A binder for this site on a DUF370 domain-containing protein from Fusobacterium has to satisfy several kinds of chemistry at once. Hydrophobic, polar and charged side chains lie close together on helices and strands, beside a loop with exposed backbone. Covering such a surface displaces water, which pays at the hydrophobic patches but costs energy wherever a polar group is left without a partner.

The target sequence: MYIYLEDEKIVSGKKIVAIIDYIHLNSEENREFLENEKKFKKIINLAPGSEKSAVITEDIIYFTSYALSTLIRRGNEYFRLSGGKNE

The starting nanobody: EVQLVESGGRLVRTGGSLRLSCAASGFTRSINYIGWFRQAPGKEREVVAAINTIVDLPTHASFVKGRFTISRDNAKNTVYLQMNSLKPEDTAVYYCAARDISSPHTLLDMDYWGQGTQVTVSS

Structure prediction before any mutation:
Amino acid sequence: MYIYLEDEKIVSGKKIVAIIDYIHLNSEENREFLENEKKFKKIINLAPGSEKSAVITEDIIYFTSYALSTLIRRGNEYFRLSGGKNE
Amino acid sequence: EVQLVESGGRLVRTGGSLRLSCAASGFTRSINYIGWFRQAPGKEREVVAAINTIVDLPTHASFVKGRFTISRDNAKNTVYLQMNSLKPEDTAVYYCAARDISSPHTLLDMDYWGQGTQVTVSS
């Protein structure tokens, strides 16, 4: 499964650690998680001022304007267009 | 209540440097952006630079690339704009502004604004 982001970036679902709704990053639990993750990961903000989701991967934290539901739908659509080996 | 007070604006010569300060008070954890905007006479207000406070990540407008640097001193609740290689077209009122994470506004339309500080760059 692959997730499409801004600027034609594609992230493998196998590398995704977490996807968090941006507005919920204000909670103490999510902020603590992010503080720990950013110690070892590059941060790329693809949508400054318009963030809807944080996509945390093994090595990069992305901020994106796409909602979680949009990211999941795109992953499923990419799979279907690639001939869907859903066995 | 959130209050933002700018200082440091003055007359400088072309090629000079200037540092603006924004003293912030009344901030809650929900403030997720703070930054600098400017408005020249007869022009629209435009973003200069901003910091995403969740991850302390600065963003600068392309027109100031390499000349201006935003920074934050959390101990003093102060945000700075270091302005180098100043040009006459940098003449404007500079505003400090902040945004709440729950705000429906985009980065271009912040929730809280300071009164502004005048920067004038002479040839």

All structures and binding effects described here were computed, not measured. Residues are numbered sequentially along each chain, not by an antibody scheme, and the nanobody's binding loops are called CDR1, CDR2 and CDR3. Each step was made on the best design so far, called the baseline, and compared with it.

The first step combined Ser30Glu in CDR1 with Asn52Tyr in CDR2, and the variant was predicted to perform worse against the target than the baseline. Ser30 had only grazed target Asn26, whereas Asn52 had hydrogen-bonded to target Tyr22. The variant could not be placed reliably on the target. A bulky ring may have disrupted that hydrogen bond, but the effects of the two substitutions could not be separated, and neither was kept.

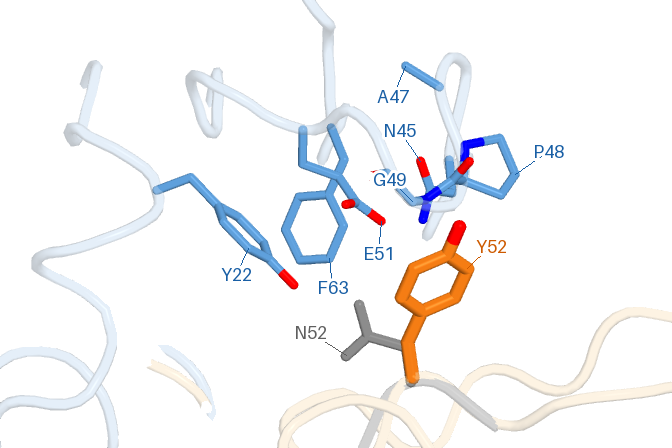
Asn52Tyr, laid onto the earlier design's pose near target Tyr22, Asn45, Glu51 and Phe63, with the old side chain gray, the new one orange and target residues blue. Each close-up shows one of several predicted models, with close polar atoms joined by dashes; the text counts only contacts that most of the models share.

With Ser30Val in CDR1 and Leu57Thr in CDR2, the target was expected to be held more weakly. Both original residues were marginal contacts, Ser30 by target Asn26 and Leu57 by target Ile43 and Asn45. No dependable structure emerged, and such light contacts did not explain the loss. The pair was dropped.

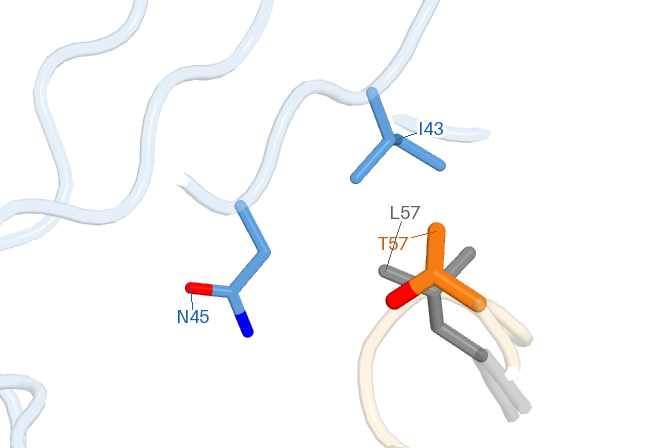
Leu57Thr beside target Ile43 and Asn45.

With Leu107Ile in CDR3, the modelled association seemed to deteriorate. Leucine had rested against target Gly49, and the variant's binding geometry was uncertain. Isoleucine is the same size but branches next to the backbone, so shape may have been the difficulty. Leucine stayed.

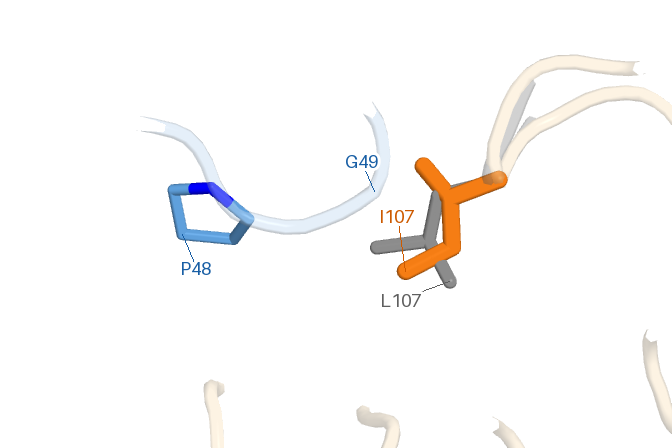
Leu107Ile beside target Pro48 and Gly49.

Asn32Glu in CDR1 was predicted to leave binding about unchanged. Glutamate kept the hydrogen bond to target Tyr22 and added packing against it, but brought a negative charge near target Glu51. Elsewhere, the backbone of binder Leu107 bonded to target Ser50 and binder Leu108 met target Gly49, while binder Ile101 lost contact with target Tyr22. Gains and costs plausibly cancelled, and the starting design remained the baseline.

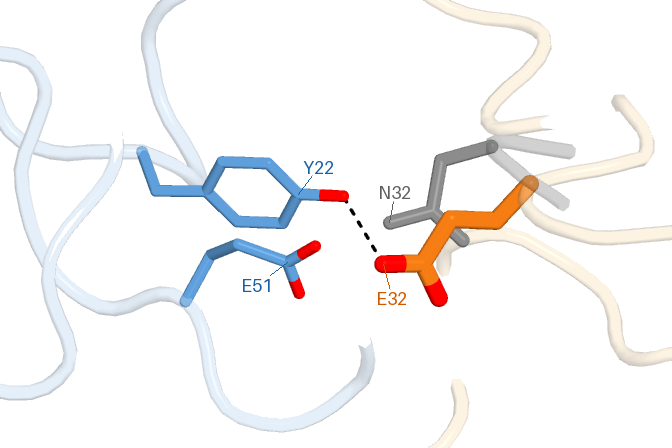
Asn32Glu with target Tyr22 and Glu51.

Next came Leu108Trp in CDR3, and the computed affinity rose far above the baseline. Leucine had made no lasting contact with the target, whereas tryptophan lay against Pro48 and Gly49 in the target's loop. A proline ring and the bare backbone of glycine offer a good resting surface for a broad aromatic group, which probably accounted for the gain. This variant became the baseline.

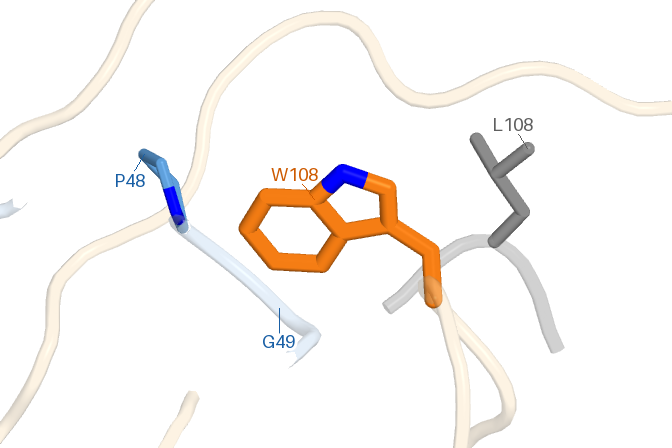
Leu108Trp beside target Pro48 and Gly49.

In terms of predicted binding, Trp108Ile was a large step backward. Isoleucine lost the packing against target Pro48 and Gly49 and found no stable partner. A new hydrogen bond from the backbone of binder Val55 to target Lys38, and contact between binder Leu107 and target Gly49, did not compensate. Hydrophobicity alone was apparently insufficient without the ring's reach and flat face, so tryptophan stayed.

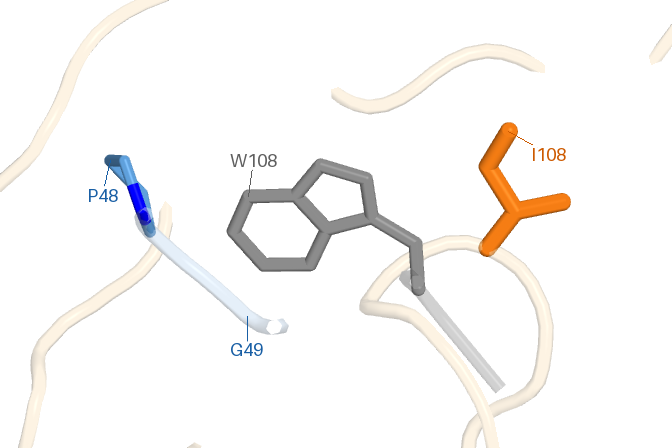
Trp108Ile beside target Pro48 and Gly49.

The Asn52Thr variant performed far worse than the baseline in the predictions. Asparagine had hydrogen-bonded to target Tyr22, and with threonine no trustworthy complex was obtained. Threonine is also polar, but it is shorter and branched, and its hydroxyl may not have reached where the amide did. The substitution was discarded.

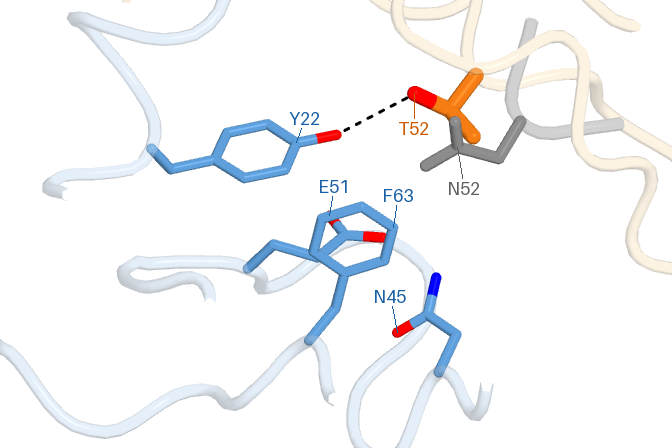
Asn52Thr among target Tyr22, Asn45, Glu51 and Phe63.

With Ile54Leu in CDR2, the target was expected to be held more tightly. Both isomers packed against target Tyr22 and Leu25, but the backbone at position 54 now hydrogen-bonded to target Lys38, which lost its salt bridge with binder Asp56. Moving the branch point outward may have let the loop settle more comfortably against this helical surface. Leu54 joined Trp108 in the baseline.

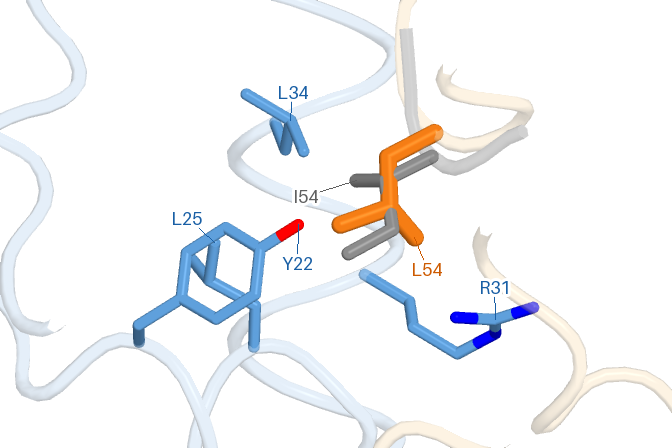
Ile54Leu with target Tyr22, Leu25, Arg31 and Leu34.

With Val55Ile in CDR2 and Ile101Lys in CDR3 together, the modelled association seemed to deteriorate sharply. Val55 had nestled against target Leu34, Ile43 and Phe63, and Ile101 against target Tyr22, Ile23 and Asn26. The variant had no convincing placement. Extra bulk in the first patch or charge in the second could have been responsible, and neither substitution was kept.

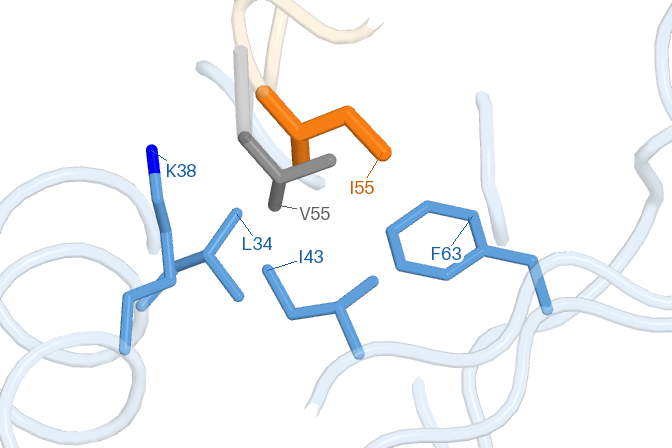
Val55Ile among target Leu34, Lys38, Ile43 and Phe63.

Asp56Tyr in CDR2 and Ser102Phe in CDR3 were together predicted to leave the nanobody a much poorer binder. In this baseline Asp56 only brushed target Lys38, as Ser102 did target Asn26. There may have been too little room for large rings, although without a reliable structure the cause remained open. The baseline stood.

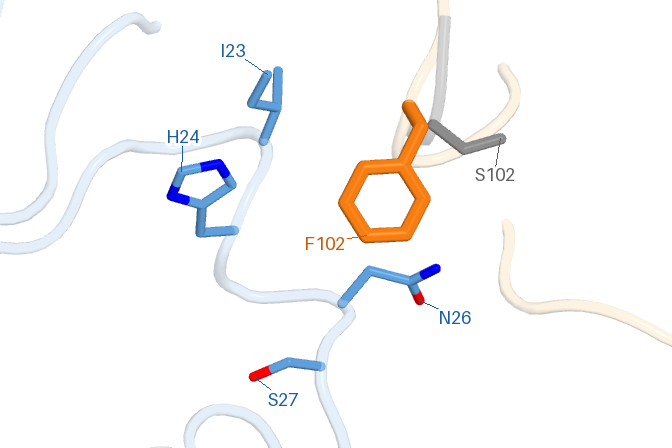
Ser102Phe, laid onto the earlier design's pose near target Ile23, His24, Asn26 and Ser27.

Ile101Lys was then made alone, and the computed affinity sank far below the baseline. Lysine still touched target Asn26 but gave up isoleucine's packing against target Tyr22 and Ile23. The backbone hydrogen bond of binder Arg29 moved from target Arg31 to target Asn26, which binder Leu54 now also touched. A charged side chain seemed a poor match for this largely hydrophobic patch, and Ile101 stayed. Lysine could therefore have accounted for the earlier paired loss, leaving the effect of Val55Ile unknown.

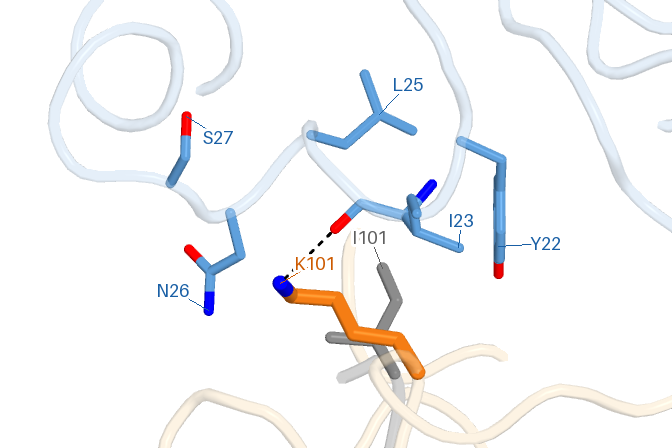
Ile101Lys with target Tyr22, Ile23, Leu25 and Asn26.

In terms of predicted binding, Asn32Asp with Leu107Ala was an improvement over the baseline. Aspartate preserved the hydrogen bond to target Tyr22 and added packing there, without the close approach to target Glu51 that the longer glutamate had made. Leu107 had by now been bonding through its backbone to target Ser50, whereas alanine only skimmed target Gly49 and Ser50. The salt bridge between binder Asp56 and target Lys38 also returned. Neither substitution could be credited alone, and both entered the baseline.

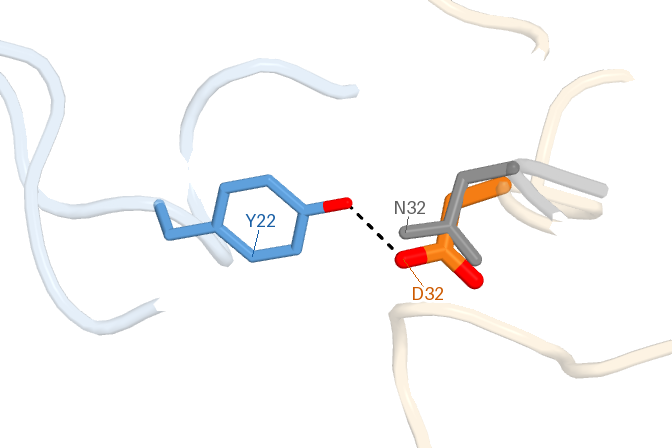
Asn32Asp beside target Tyr22.

The Arg29Ser variant, altered in CDR1, was predicted to perform on par with the baseline. Serine removed a positive charge from near target Arg31 and kept the hydrogen bond to it. That bond came from the binder's backbone, which probably explained why the side chain mattered little. Arg29 was retained.

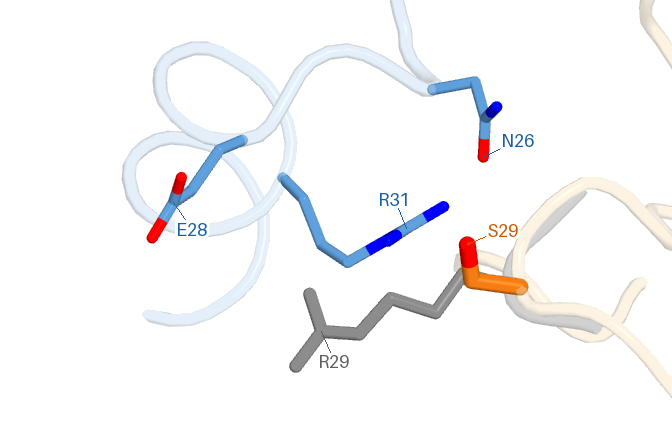
Arg29Ser near target Asn26, Glu28 and Arg31.

With Ser30Ala, the target was expected to be held about equally tightly. Serine had lightly touched target Asn26, and alanine made similarly faint contact with target Asn26 and Arg31, suggesting that the hydroxyl contributed little. Binder Trp108 gained a hydrogen bond to the backbone of target Pro48 without evident benefit. The substitution was not carried forward.

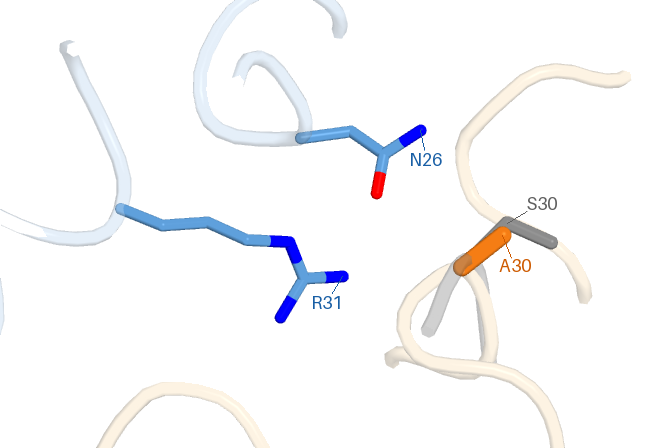
Ser30Ala near target Asn26 and Arg31.

With Tyr33Arg in CDR1, the modelled association seemed to deteriorate severely. Tyrosine had hydrogen-bonded to target Asn45, Glu51 and the backbone of Gly49, while packing against the latter two residues. Arginine replaced all of this with a salt bridge to target Glu51. Pairing opposite charges apparently could not repay the loss of a well-fitted network, so tyrosine stayed.

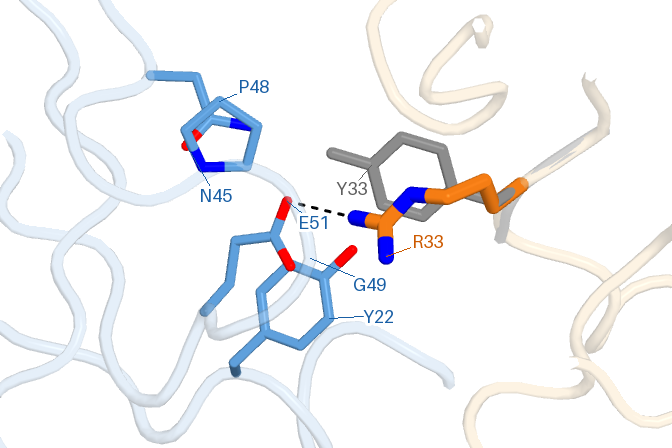
Tyr33Arg among target Asn45, Pro48, Gly49 and Glu51.

Asn52Gly was predicted to leave the nanobody a much poorer binder. Removing the side chain removed the hydrogen bond to target Tyr22, and binder Asp56 lost its salt bridge with target Lys38, perhaps because glycine loosened CDR2. Together with the threonine result, this suggested a need for asparagine's particular amide geometry. The baseline was unchanged.

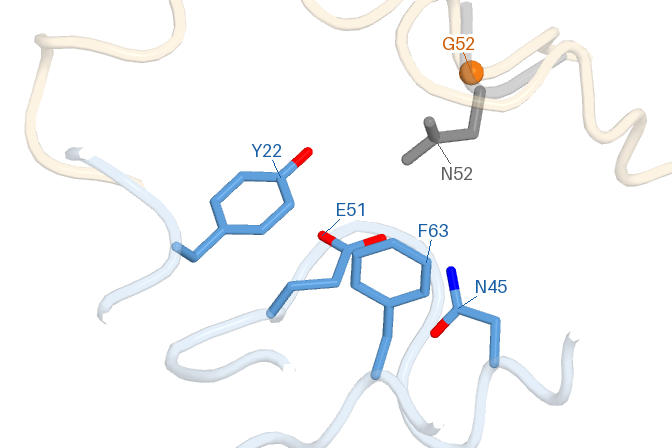
Asn52Gly among target Tyr22, Asn45, Glu51 and Phe63.

When Asn52Ile was paired with Ala107Leu, the computed affinity fell far below the baseline. Ala107 had lain lightly against target Gly49 and Ser50, and the variant's contacts could not be established. Leucine at 107 had been tolerated in earlier baselines, whereas an isoleucine side chain cannot supply Asn52's hydrogen bond to target Tyr22. Position 52 was thus the likelier cause, though this step did not isolate it. Both substitutions were dropped.

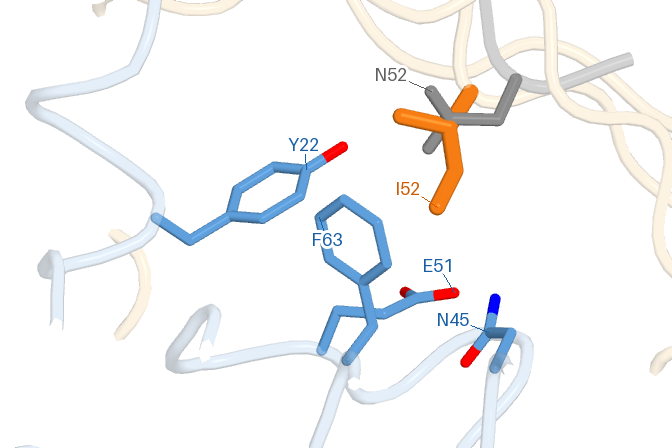
Asn52Ile among target Tyr22, Asn45, Glu51 and Phe63.

In terms of predicted binding, Tyr33Ile with Trp108His was a large setback. Isoleucine lost tyrosine's hydrogen bonds and scarcely reached target Gly49 and Glu51. His108 formed a backbone-to-backbone hydrogen bond with target Gly49 but lacked tryptophan's packing against target Pro48 and Gly49. Both substitutions thinned the contact with the same loop, so both may have contributed, and neither was kept.

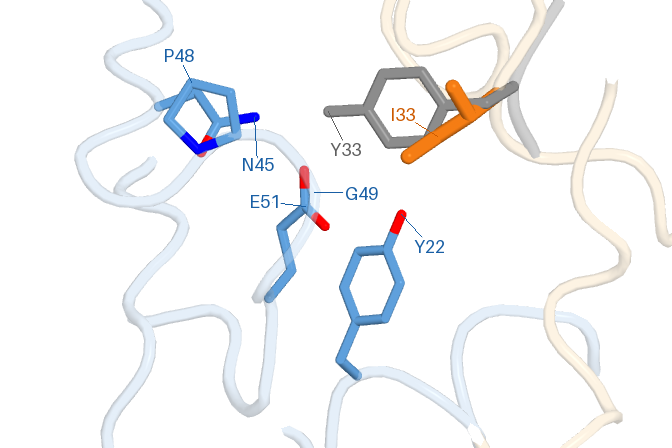
Tyr33Ile among target Asn45, Pro48, Gly49 and Glu51.

The best design overall carried Asn32Asp, Ile54Leu, Leu107Ala and Leu108Trp. It was predicted to bind far better than the starting nanobody, and its interface was modelled with confidence.

Its sequence: EVQLVESGGRLVRTGGSLRLSCAASGFTRSIDYIGWFRQAPGKEREVVAAINTLVDLPTHASFVKGRFTISRDNAKNTVYLQMNSLKPEDTAVYYCAARDISSPHTAWDMDYWGQGTQVTVSS

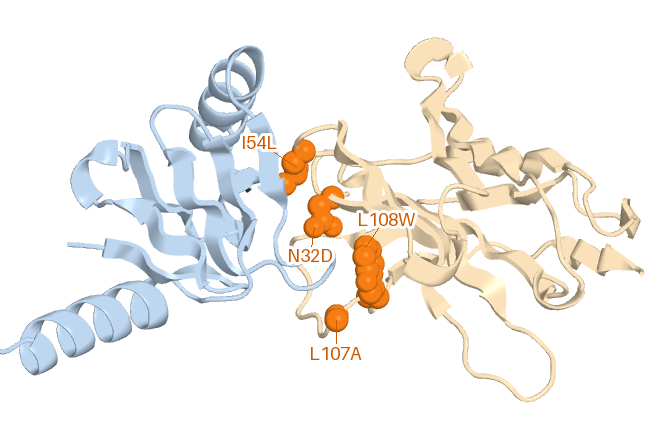
The whole final complex, with the target pale blue, the binder pale orange and the side chains that differ from the start shown as orange spheres.

The predictions favored a binder that covered the target's loop from Pro48 to Glu51 with aromatic side chains: tryptophan at 108 for broad packing, and tyrosine at 33 for packing combined with hydrogen bonds. Binder Thr59 also lay against target Pro48, and binder Arg99 engaged target Gly49 and Glu51, though neither was varied. Around target Tyr22, the preference was for asparagine at 52, a hydrogen-bonding partner such as aspartate at 32, and hydrophobic leucine at 54 and isoleucine at 101. Aspartate at 32 was favored in combination with alanine at 107. Binder Val55 covered target Leu34, Ile43 and Phe63, and binder Asp56 paired with target Lys38, but neither was changed on its own.

Binder positions 29 and 30 tolerated serine and alanine, respectively, without a predicted gain. The substitutions to avoid were those that replaced Asn52, put lysine at 101 or isoleucine at 107, or gave up the rings of Tyr33 or Trp108, even in exchange for a new salt bridge or hydrogen bond.